# A nanobody against Stage V sporulation protein G

The target is Stage V sporulation protein G from Halarsenatibacteraceae, possibly a single domain of it. The site spans several strands, their adjoining loops and part of a helix.

Target sequence: MDITDVRIFPVSGSSNLKAFASLTLEDSFVVRGIKVIEGKNGLFASMPDREWKGSYYDVCFPVTNTLREDIQEQVLNGFNRASEKTG

Starting nanobody, 118 residues: EVQLVESGGGLVQPGGSLRLSCTASGMDGPIQLMGWYRQAPGNQRELAATIFFPGITLYADSVKGRFTISRDKNTVYLQMNSLKPEDTAVYYCHLLLKIPEYGYFDYWGQGTQVTVSS

This is the structural model for those sequences.
């Protein structure tokens, strides 16, 4: 399953939320609301989630490790490129 | 500390049944999924079944219709029916967490042997 587009929307300020992102799968399905977060072990991409009975669960997510790693890599690379342009 | 306690493996004749269980404890965040991977000698570990919280399931094609994954709180079960010799493998419990401010982390059980033999 191929990621065919990634868009990065940087967030101004000093919070650990650094950007929103979207990705397109197979030129056919868009996932919006991905967050680029400066976590305690570095940046990661957080999939969109919702609260359910007191916990938060991802509402859309990769079911294979290969796709999960590819999403992380492409979103974070996109963020780094966007940050270089604005810095 | 995250811990996974597996049980239920063993030796069974072709056509028989086994039920695996795995209980997770010590999590620092919500469970996103639990499931089982399996590894036969000389092969790579492959997905058998997974259950996404709160309840979507996914099965490998080789086990569809024969295996049923279910959960109760932090315990996941794999009911394995109509077992075949090709189901012989070590079955590993798998857990994915989303830990706030740290990201996604996979955890693995120590494995339980399932042997299907005449």
């Amino acid at each position: 399953m191929d990621i065919t587009d990634v868009r990065i929307f940087p967030v101004s300020g000093s919070s650990n939320l650094k950007a929103f992102a979207s990705l397109t799968l197979e030129d056919s399905f868009v996932v919006r609301g991905i967050k680029v977060i400066e976590g305690k072990n570095g940046l990661f991409a957080s999939m969109p989630d919702r609260e359910w009975k007191g916990s938060y669960y991802d509402v859309c997510f990769p079911v294979t490790n290969t796709l999960r790693e590819d999403i992380q890599e492409q979103v974070l690379n996109g963020f780094n490129r966007a940050s270089e342009k604005t810095g | 500390e995250v811990q996974l306690v597996e049980s239920g493996g063993g030796l069974v004749q072709p056509g028989g049944s086994l039920r695996l269980s795995c209980t997770a404890s010590g999590m620092d965040g919500p469970i996103q999924l639990m499931g089982w991977y399996r590894q036969a000698p000389g092969n790579q570990r492959e997905l058998a079944a997974t259950i996404f919280f709160p309840g979507i399931t996914l099965y490998a094609d080789s086990v569809k219709g024969r295996f049923t994954i279910s959960r109760d709180k932090n315990t996941v079960y794999l009911q394995m029916n109509s077992l075949k010799p090709e189901d012989t493998a070590v079955y590993y419990c798998h857990l994915l967490l989303k830990i706030p401010e740290y990201g996604y982390f996979d955890y693995w059980g120590q494995g339980t042997q399932v042997t299907v033999s005449s």

Numbering is sequential along each chain rather than following an antibody scheme. Every structure here is computed, as is every verdict on whether an edit helps, harms or preserves binding; nothing is measured.

Edits are always in the binder, mostly in its three binding loops, CDR1 to CDR3. Each candidate is built from the best design so far and compared with it.

## The binding loops and the target's strands

The first candidate is P30D/Q32A/P54I/D106S. In CDR1, P30 rests on the target's S55 and Q32 hydrogen-bonds to its Y56 and D58 backbone. P54 in CDR2 has no steady partner, while D106 in CDR3 forms a salt bridge with target R68. Computed binding holds level, and the starting design stays. The pose shifts: D30 and A32 lose contact, S106 makes a backbone hydrogen bond to target N65, and binder L96 meets target F61 and V63. Gains may offset losses.

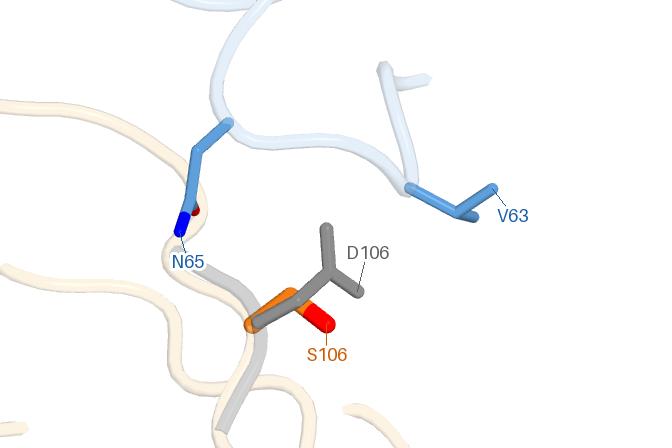
D106S near target V63 and N65, with the old binder overlaid on the new pose, the old side chain gray, the new one orange and target residues blue. The close-ups each come from a single predicted structure, whose polar contacts are dashed; some don't hold up in repeat predictions, and the text doesn't count them.

Q32E/G103Q alters the same backbone-binding glutamine and a CDR3 glycine that grazes target F44. Computed binding drops sharply, and no reliable pose emerges. Glutamate cannot donate the amide's hydrogen bonds and may repel target D58; alternatively, position 103 may lack room for a side chain.

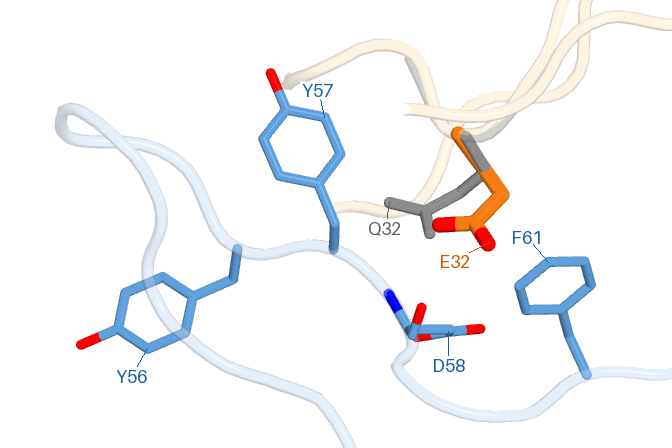
Q32E overlaid on the earlier pose, near target Y56, Y57, D58 and F61.

Next comes I56E/L58V/L96R/Y102Q. In CDR2, I56 has no steady partner and L58 lies against target V63; in CDR3, L96 brushes target R68 and Y102 leans on K40 and N41. This candidate is predicted to bind better, and all four edits are carried forward. E56 skims target F61, V58 keeps V63, and R96 lies along R68 despite their like charges. Q102 takes over binder E101's backbone hydrogen bond with target K40, while E101 bonds to target N16. A better-seated CDR3 is plausible, but no edit is isolated.

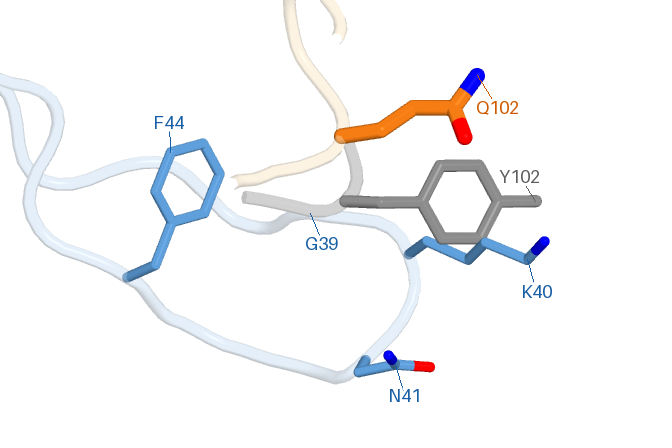
Y102Q beside target G39, K40, N41 and F44.

## Around the target's F61 and F44

F52W/G103M enlarges the CDR2 phenylalanine covering target F61 and V63, and the glycine beside target F44. The prediction is far weaker binding, with no dependable pose. Either larger residue could crowd the interface.

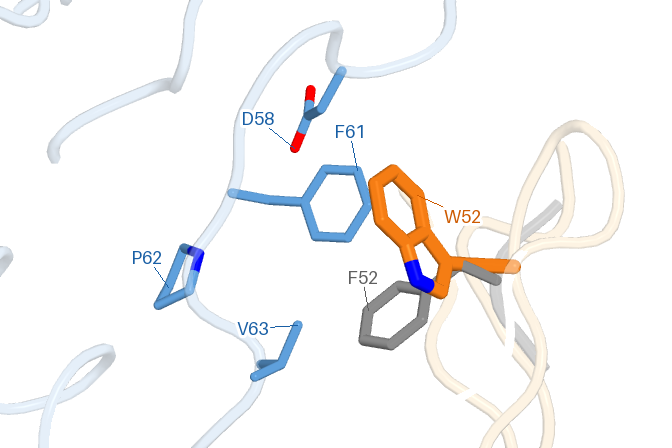
F52W overlaid on the earlier pose, near target F61, P62 and V63.

In D28T/D106E, D28 of CDR1 has no lasting contact, and D106 now only brushes target R68. Computed binding is about the same, so neither edit is kept. T28 remains free and E106 stays marginal, suggesting that these positions contribute little in this pose.

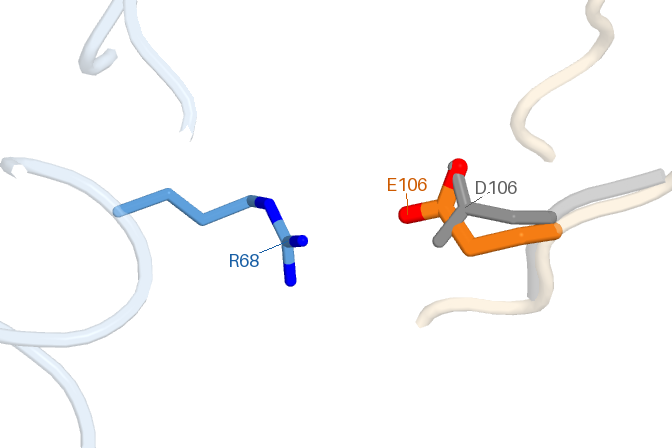
D106E near target R68.

F52Y/P54G/Y104S/F105I spans CDR2 and CDR3. F52 covers target F61 and V63, P54 meets target W52, and F105 meets target K40. Y104 lies against the target's F44 and D58, hydrogen-bonding to D58 and the M47 backbone. Computed binding falls steeply, leaving the pose uncertain. Serine is too short to reproduce that tyrosine's contacts, one likely cause among several.

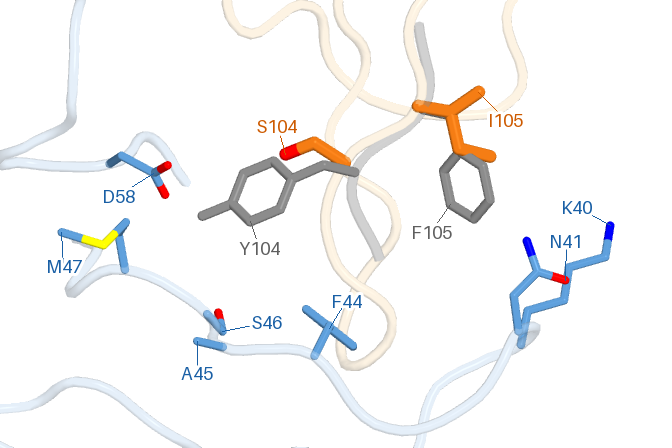
Y104S and F105I overlaid on the earlier pose, near target K40, F44, M47 and D58.

## CDR1 and the target's S55 to D58

P30Y/R96I replaces a proline that skims target S55 and Y56 and the arginine alongside target R68. Computed binding goes up, making this the best design so far. Y30 settles against S55 and Y56, while I96 hardly reaches R68. The ring's added surface may help, as may removing a like charge; their effects cannot be separated.

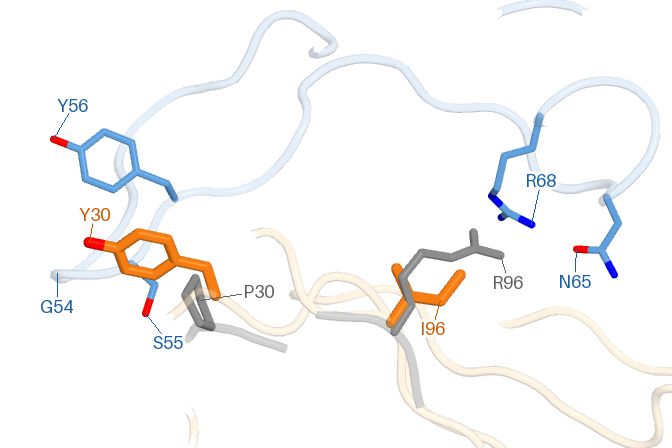
P30Y and R96I with target S55, Y56, N65 and R68.

F53W/Y104N changes the CDR2 ring resting on target Y57 and the tyrosine linking target F44, M47 and D58. It is predicted to bind much worse, without a trustworthy pose. Asparagine is polar but lacks tyrosine's reach and ring, and tryptophan may be too bulky.

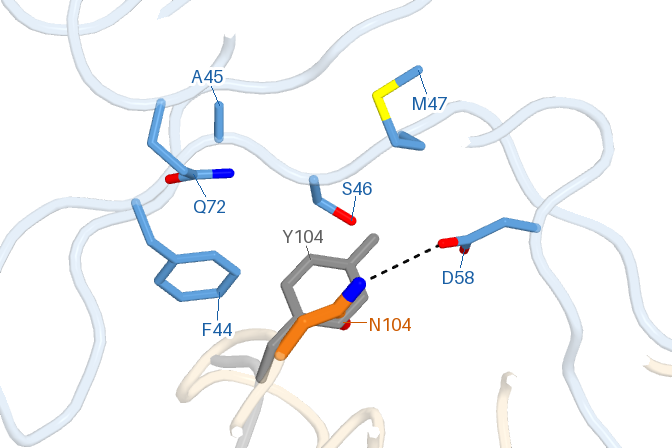
Y104N near target F44, S46, M47 and D58.

Y30D/Q102Y exchanges the ring on target S55 and Y56 and the glutamine whose backbone pairs with target K40. Computed binding goes down. D30 hydrogen-bonds to S55 and the Y56 backbone, and Y102 returns to K40 and N41. Binder E101 regains K40 but releases target N16, and Y104 loses target F44. The new polar contacts apparently do not repay these losses.

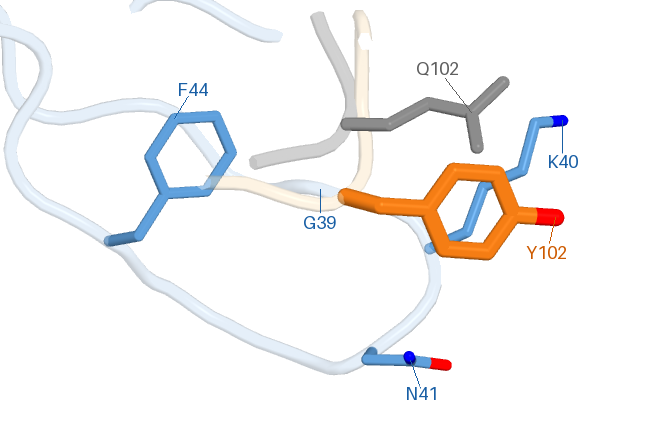
Q102Y beside target G39, K40, N41 and F44.

## The CDR3 tip and the CDR2 edge

P54F/E101H/Q102W/G103Y introduces aromatic rings throughout. P54 now rests on target Y57, E101 bonds to target N16, Q102 pairs with K40, and G103 grazes F44. Predicted binding suffers badly, and no convincing pose is found. So much bulk may distort the CDR3 tip.

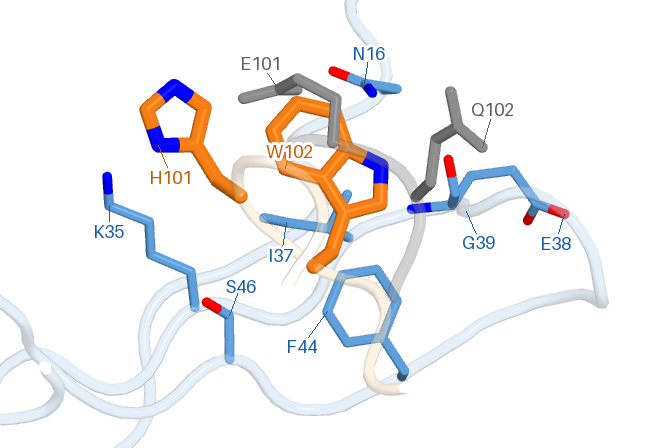
Q102W and E101H overlaid on the earlier pose, near target N16, I37, G39 and F44.

F53L/E56R edits CDR2, where F53 contacts target Y57 and E56 skims target F61. The computation shows no real change, and the edits are dropped. Neither new residue holds a contact, but binder Y30 moves onto target Y57 and the D58 backbone, and Q32 bonds to D58. CDR1 seems to compensate.

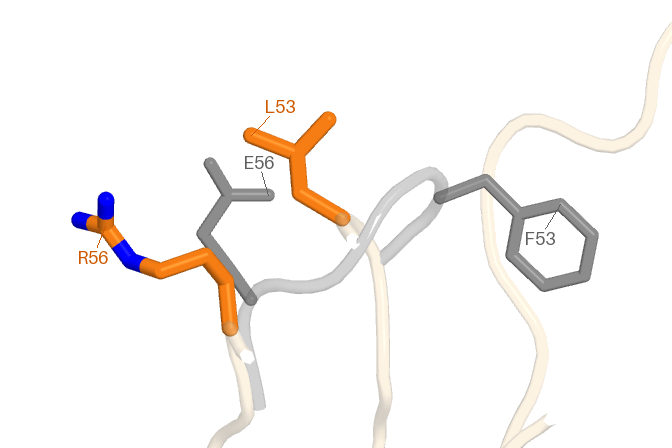
F53L and E56R, with the old binder overlaid on the new pose and no target residue close enough to draw.

Y30P/F52L removes the rings lying on target S55 and Y56 and on target F61 and V63. This pair is predicted to bind worse. L52 retains both partners, whereas P30 only brushes S55, Y56 and Y57, so lost tyrosine packing is the likelier explanation.

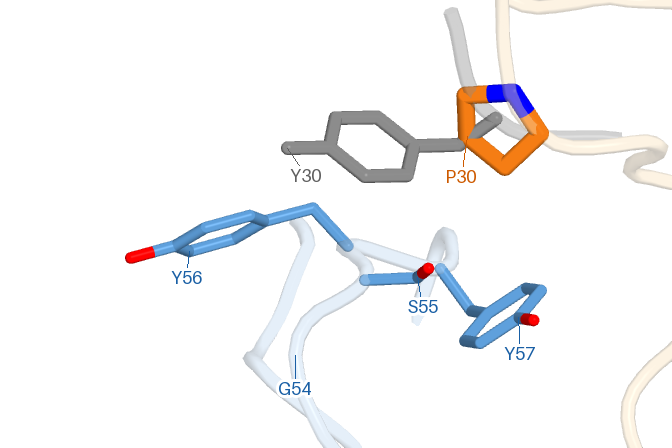
Y30P near target S55, Y56 and Y57.

## Between the target's K40 loop and its helix

L33Y/Y104F enlarges a CDR1 leucine grazing target R68 and removes the hydroxyl from the tyrosine bonded to target M47 and D58. Computed binding plunges, and the pose is unresolved. Phenylalanine cannot make the hydroxyl's hydrogen bonds, although crowding at 33 could also be responsible.

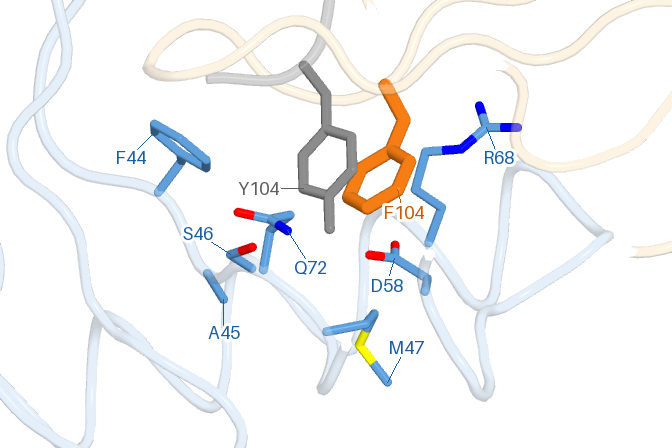
Y104F near target F44, M47, D58 and R68.

With I31Q/Q102K, the residues replaced are a CDR1 isoleucine just reaching target Y57 and the glutamine paired with target K40. Predicted binding declines. Q31 remains peripheral, while K102 loses K40 and only skims target F44. Repulsion between the lysines may displace the loop.

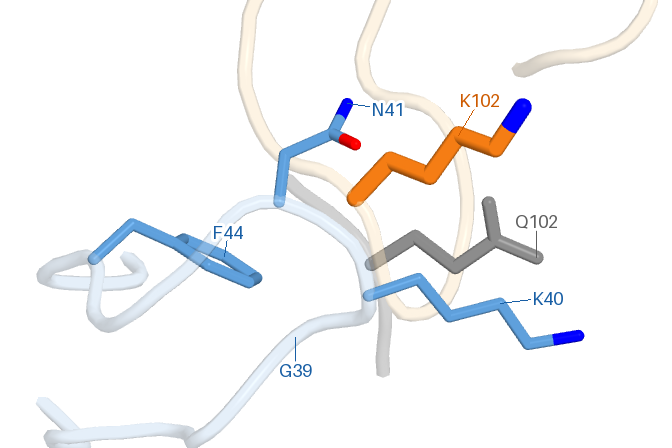
Q102K near target G39, K40, N41 and F44.

F52Y/K98A adds a hydroxyl to the ring on target F61 and V63 and truncates a CDR3 lysine. K98 forms salt bridges with target D49 and D58 and hydrogen bonds with S46 and the M47 backbone. Binding is predicted to be far worse, with no credible pose. Alanine cannot maintain that network, and the hydroxyl may suit the nonpolar patch poorly.

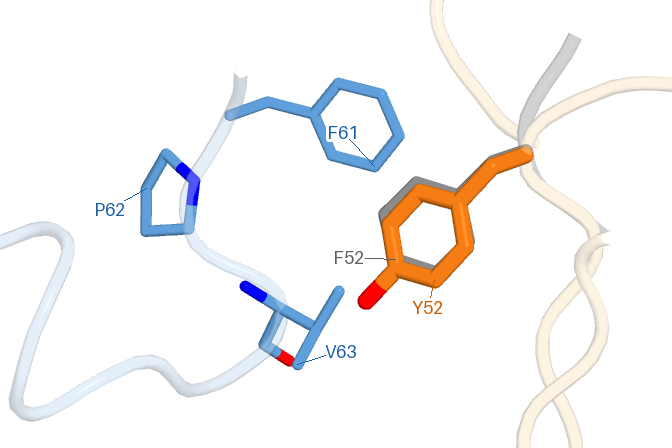
F52Y overlaid on the earlier pose, near target F61, P62 and V63.

Y30E/L33Q makes CDR1 more polar, replacing the ring on target S55 and Y56 and the leucine near target R68. Computed binding goes down a long way. E30 lies against S55 and bonds to it but loses Y56, and Q33 has no steady partner. These modest contact changes do not explain so large a drop.

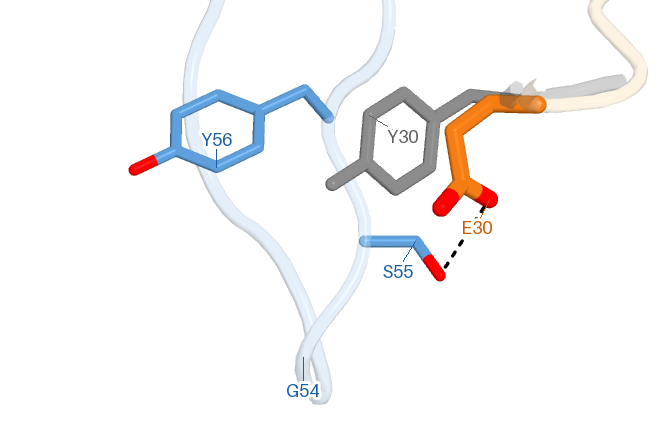
Y30E near target G54, S55 and Y56.

L33Y/P54A/G103L/Y104R touches all three loops. L33 grazes target R68, P54 contacts Y57, G103 skims F44, and Y104 links F44, M47 and D58. Predicted binding is much weaker, and the pose cannot be trusted. Arginine might complement target D58, but probably cannot reproduce tyrosine's geometry; the added bulk at 33 and 103 is also suspect.

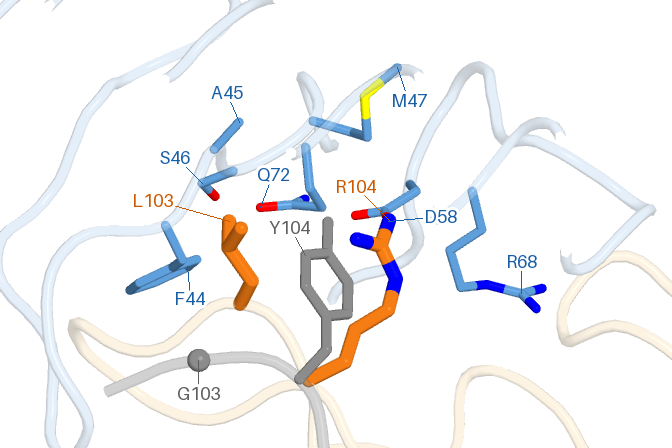
Y104R and G103L overlaid on the earlier pose, near target F44, M47, D58 and R68.

F52I/I96R shrinks the side chain covering target F61 and V63 and restores arginine where isoleucine brushes target R68. Computed binding rises, and both edits are kept. I52 retains F61. R96 again lies along R68, but now also hydrogen-bonds to target N65 and the P62 and V63 backbone. Binder Y30 shifts onto target Y57 and the D58 backbone, and Q32 bonds to D58. Perhaps the smaller residue at 52 lets arginine reach partners that outweigh the charge repulsion, which would explain why an earlier candidate could remove it and still improve.

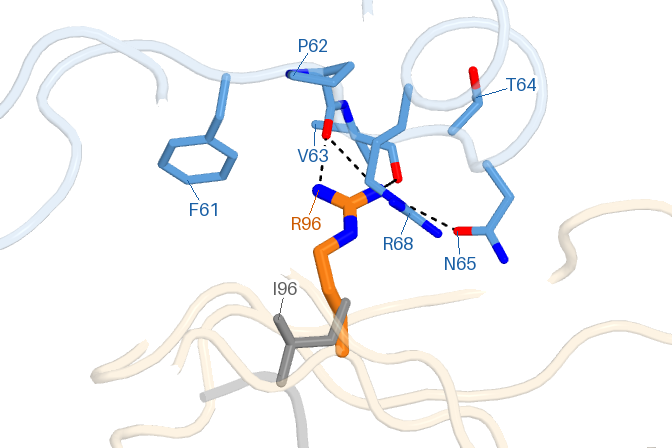
I96R near target P62, V63, N65 and R68.

## The whole interface

The best design overall carries P30Y/F52I/I56E/L58V/L96R/Y102Q. It is predicted to bind far better than the start, and its modelled interface is confident.

Final sequence: EVQLVESGGGLVQPGGSLRLSCTASGMDGYIQLMGWYRQAPGNQRELAATIIFPGETVYADSVKGRFTISRDKNTVYLQMNSLKPEDTAVYYCHLRLKIPEQGYFDYWGQGTQVTVSS

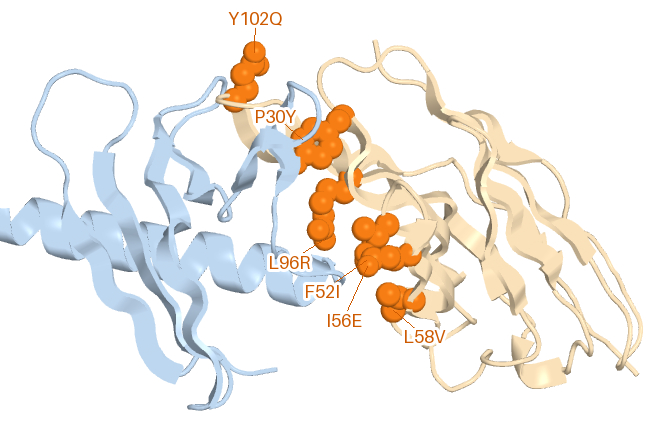
The final complex, with the target pale blue, the binder pale orange and side chains that differ from the start as orange spheres.

## What this target wants

The predictions favor a binder that surrounds the target's D58. Binder K98 supplies a salt bridge, while Q32, Y104 and Y30 supply hydrogen bonds. Position 104 appears to need both ring and hydroxyl, to cover target F44 and bond to the M47 backbone. At 30, they favor a tyrosine against target Y57.

Over the target's F61 and V63, they favor moderate nonpolar side chains: binder I52, L33 and V58. At the helix, binder R96, H94, D106 and framework Y37 hydrogen-bond to target N65, and D106 pairs with R68. Arginine at 96 looks best when it has hydrogen-bond partners. At the CDR3 tip, the favored arrangement puts Q102 against target K40 and E101 toward target N16.

The predictions argue against replacing binder Y104, K98 or L33, adding a side chain at G103, enlarging the ring at 52, or placing an acid at 30 or 32 or a lysine at 102. Because edits always came in groups, these are patterns across candidates rather than isolated effects.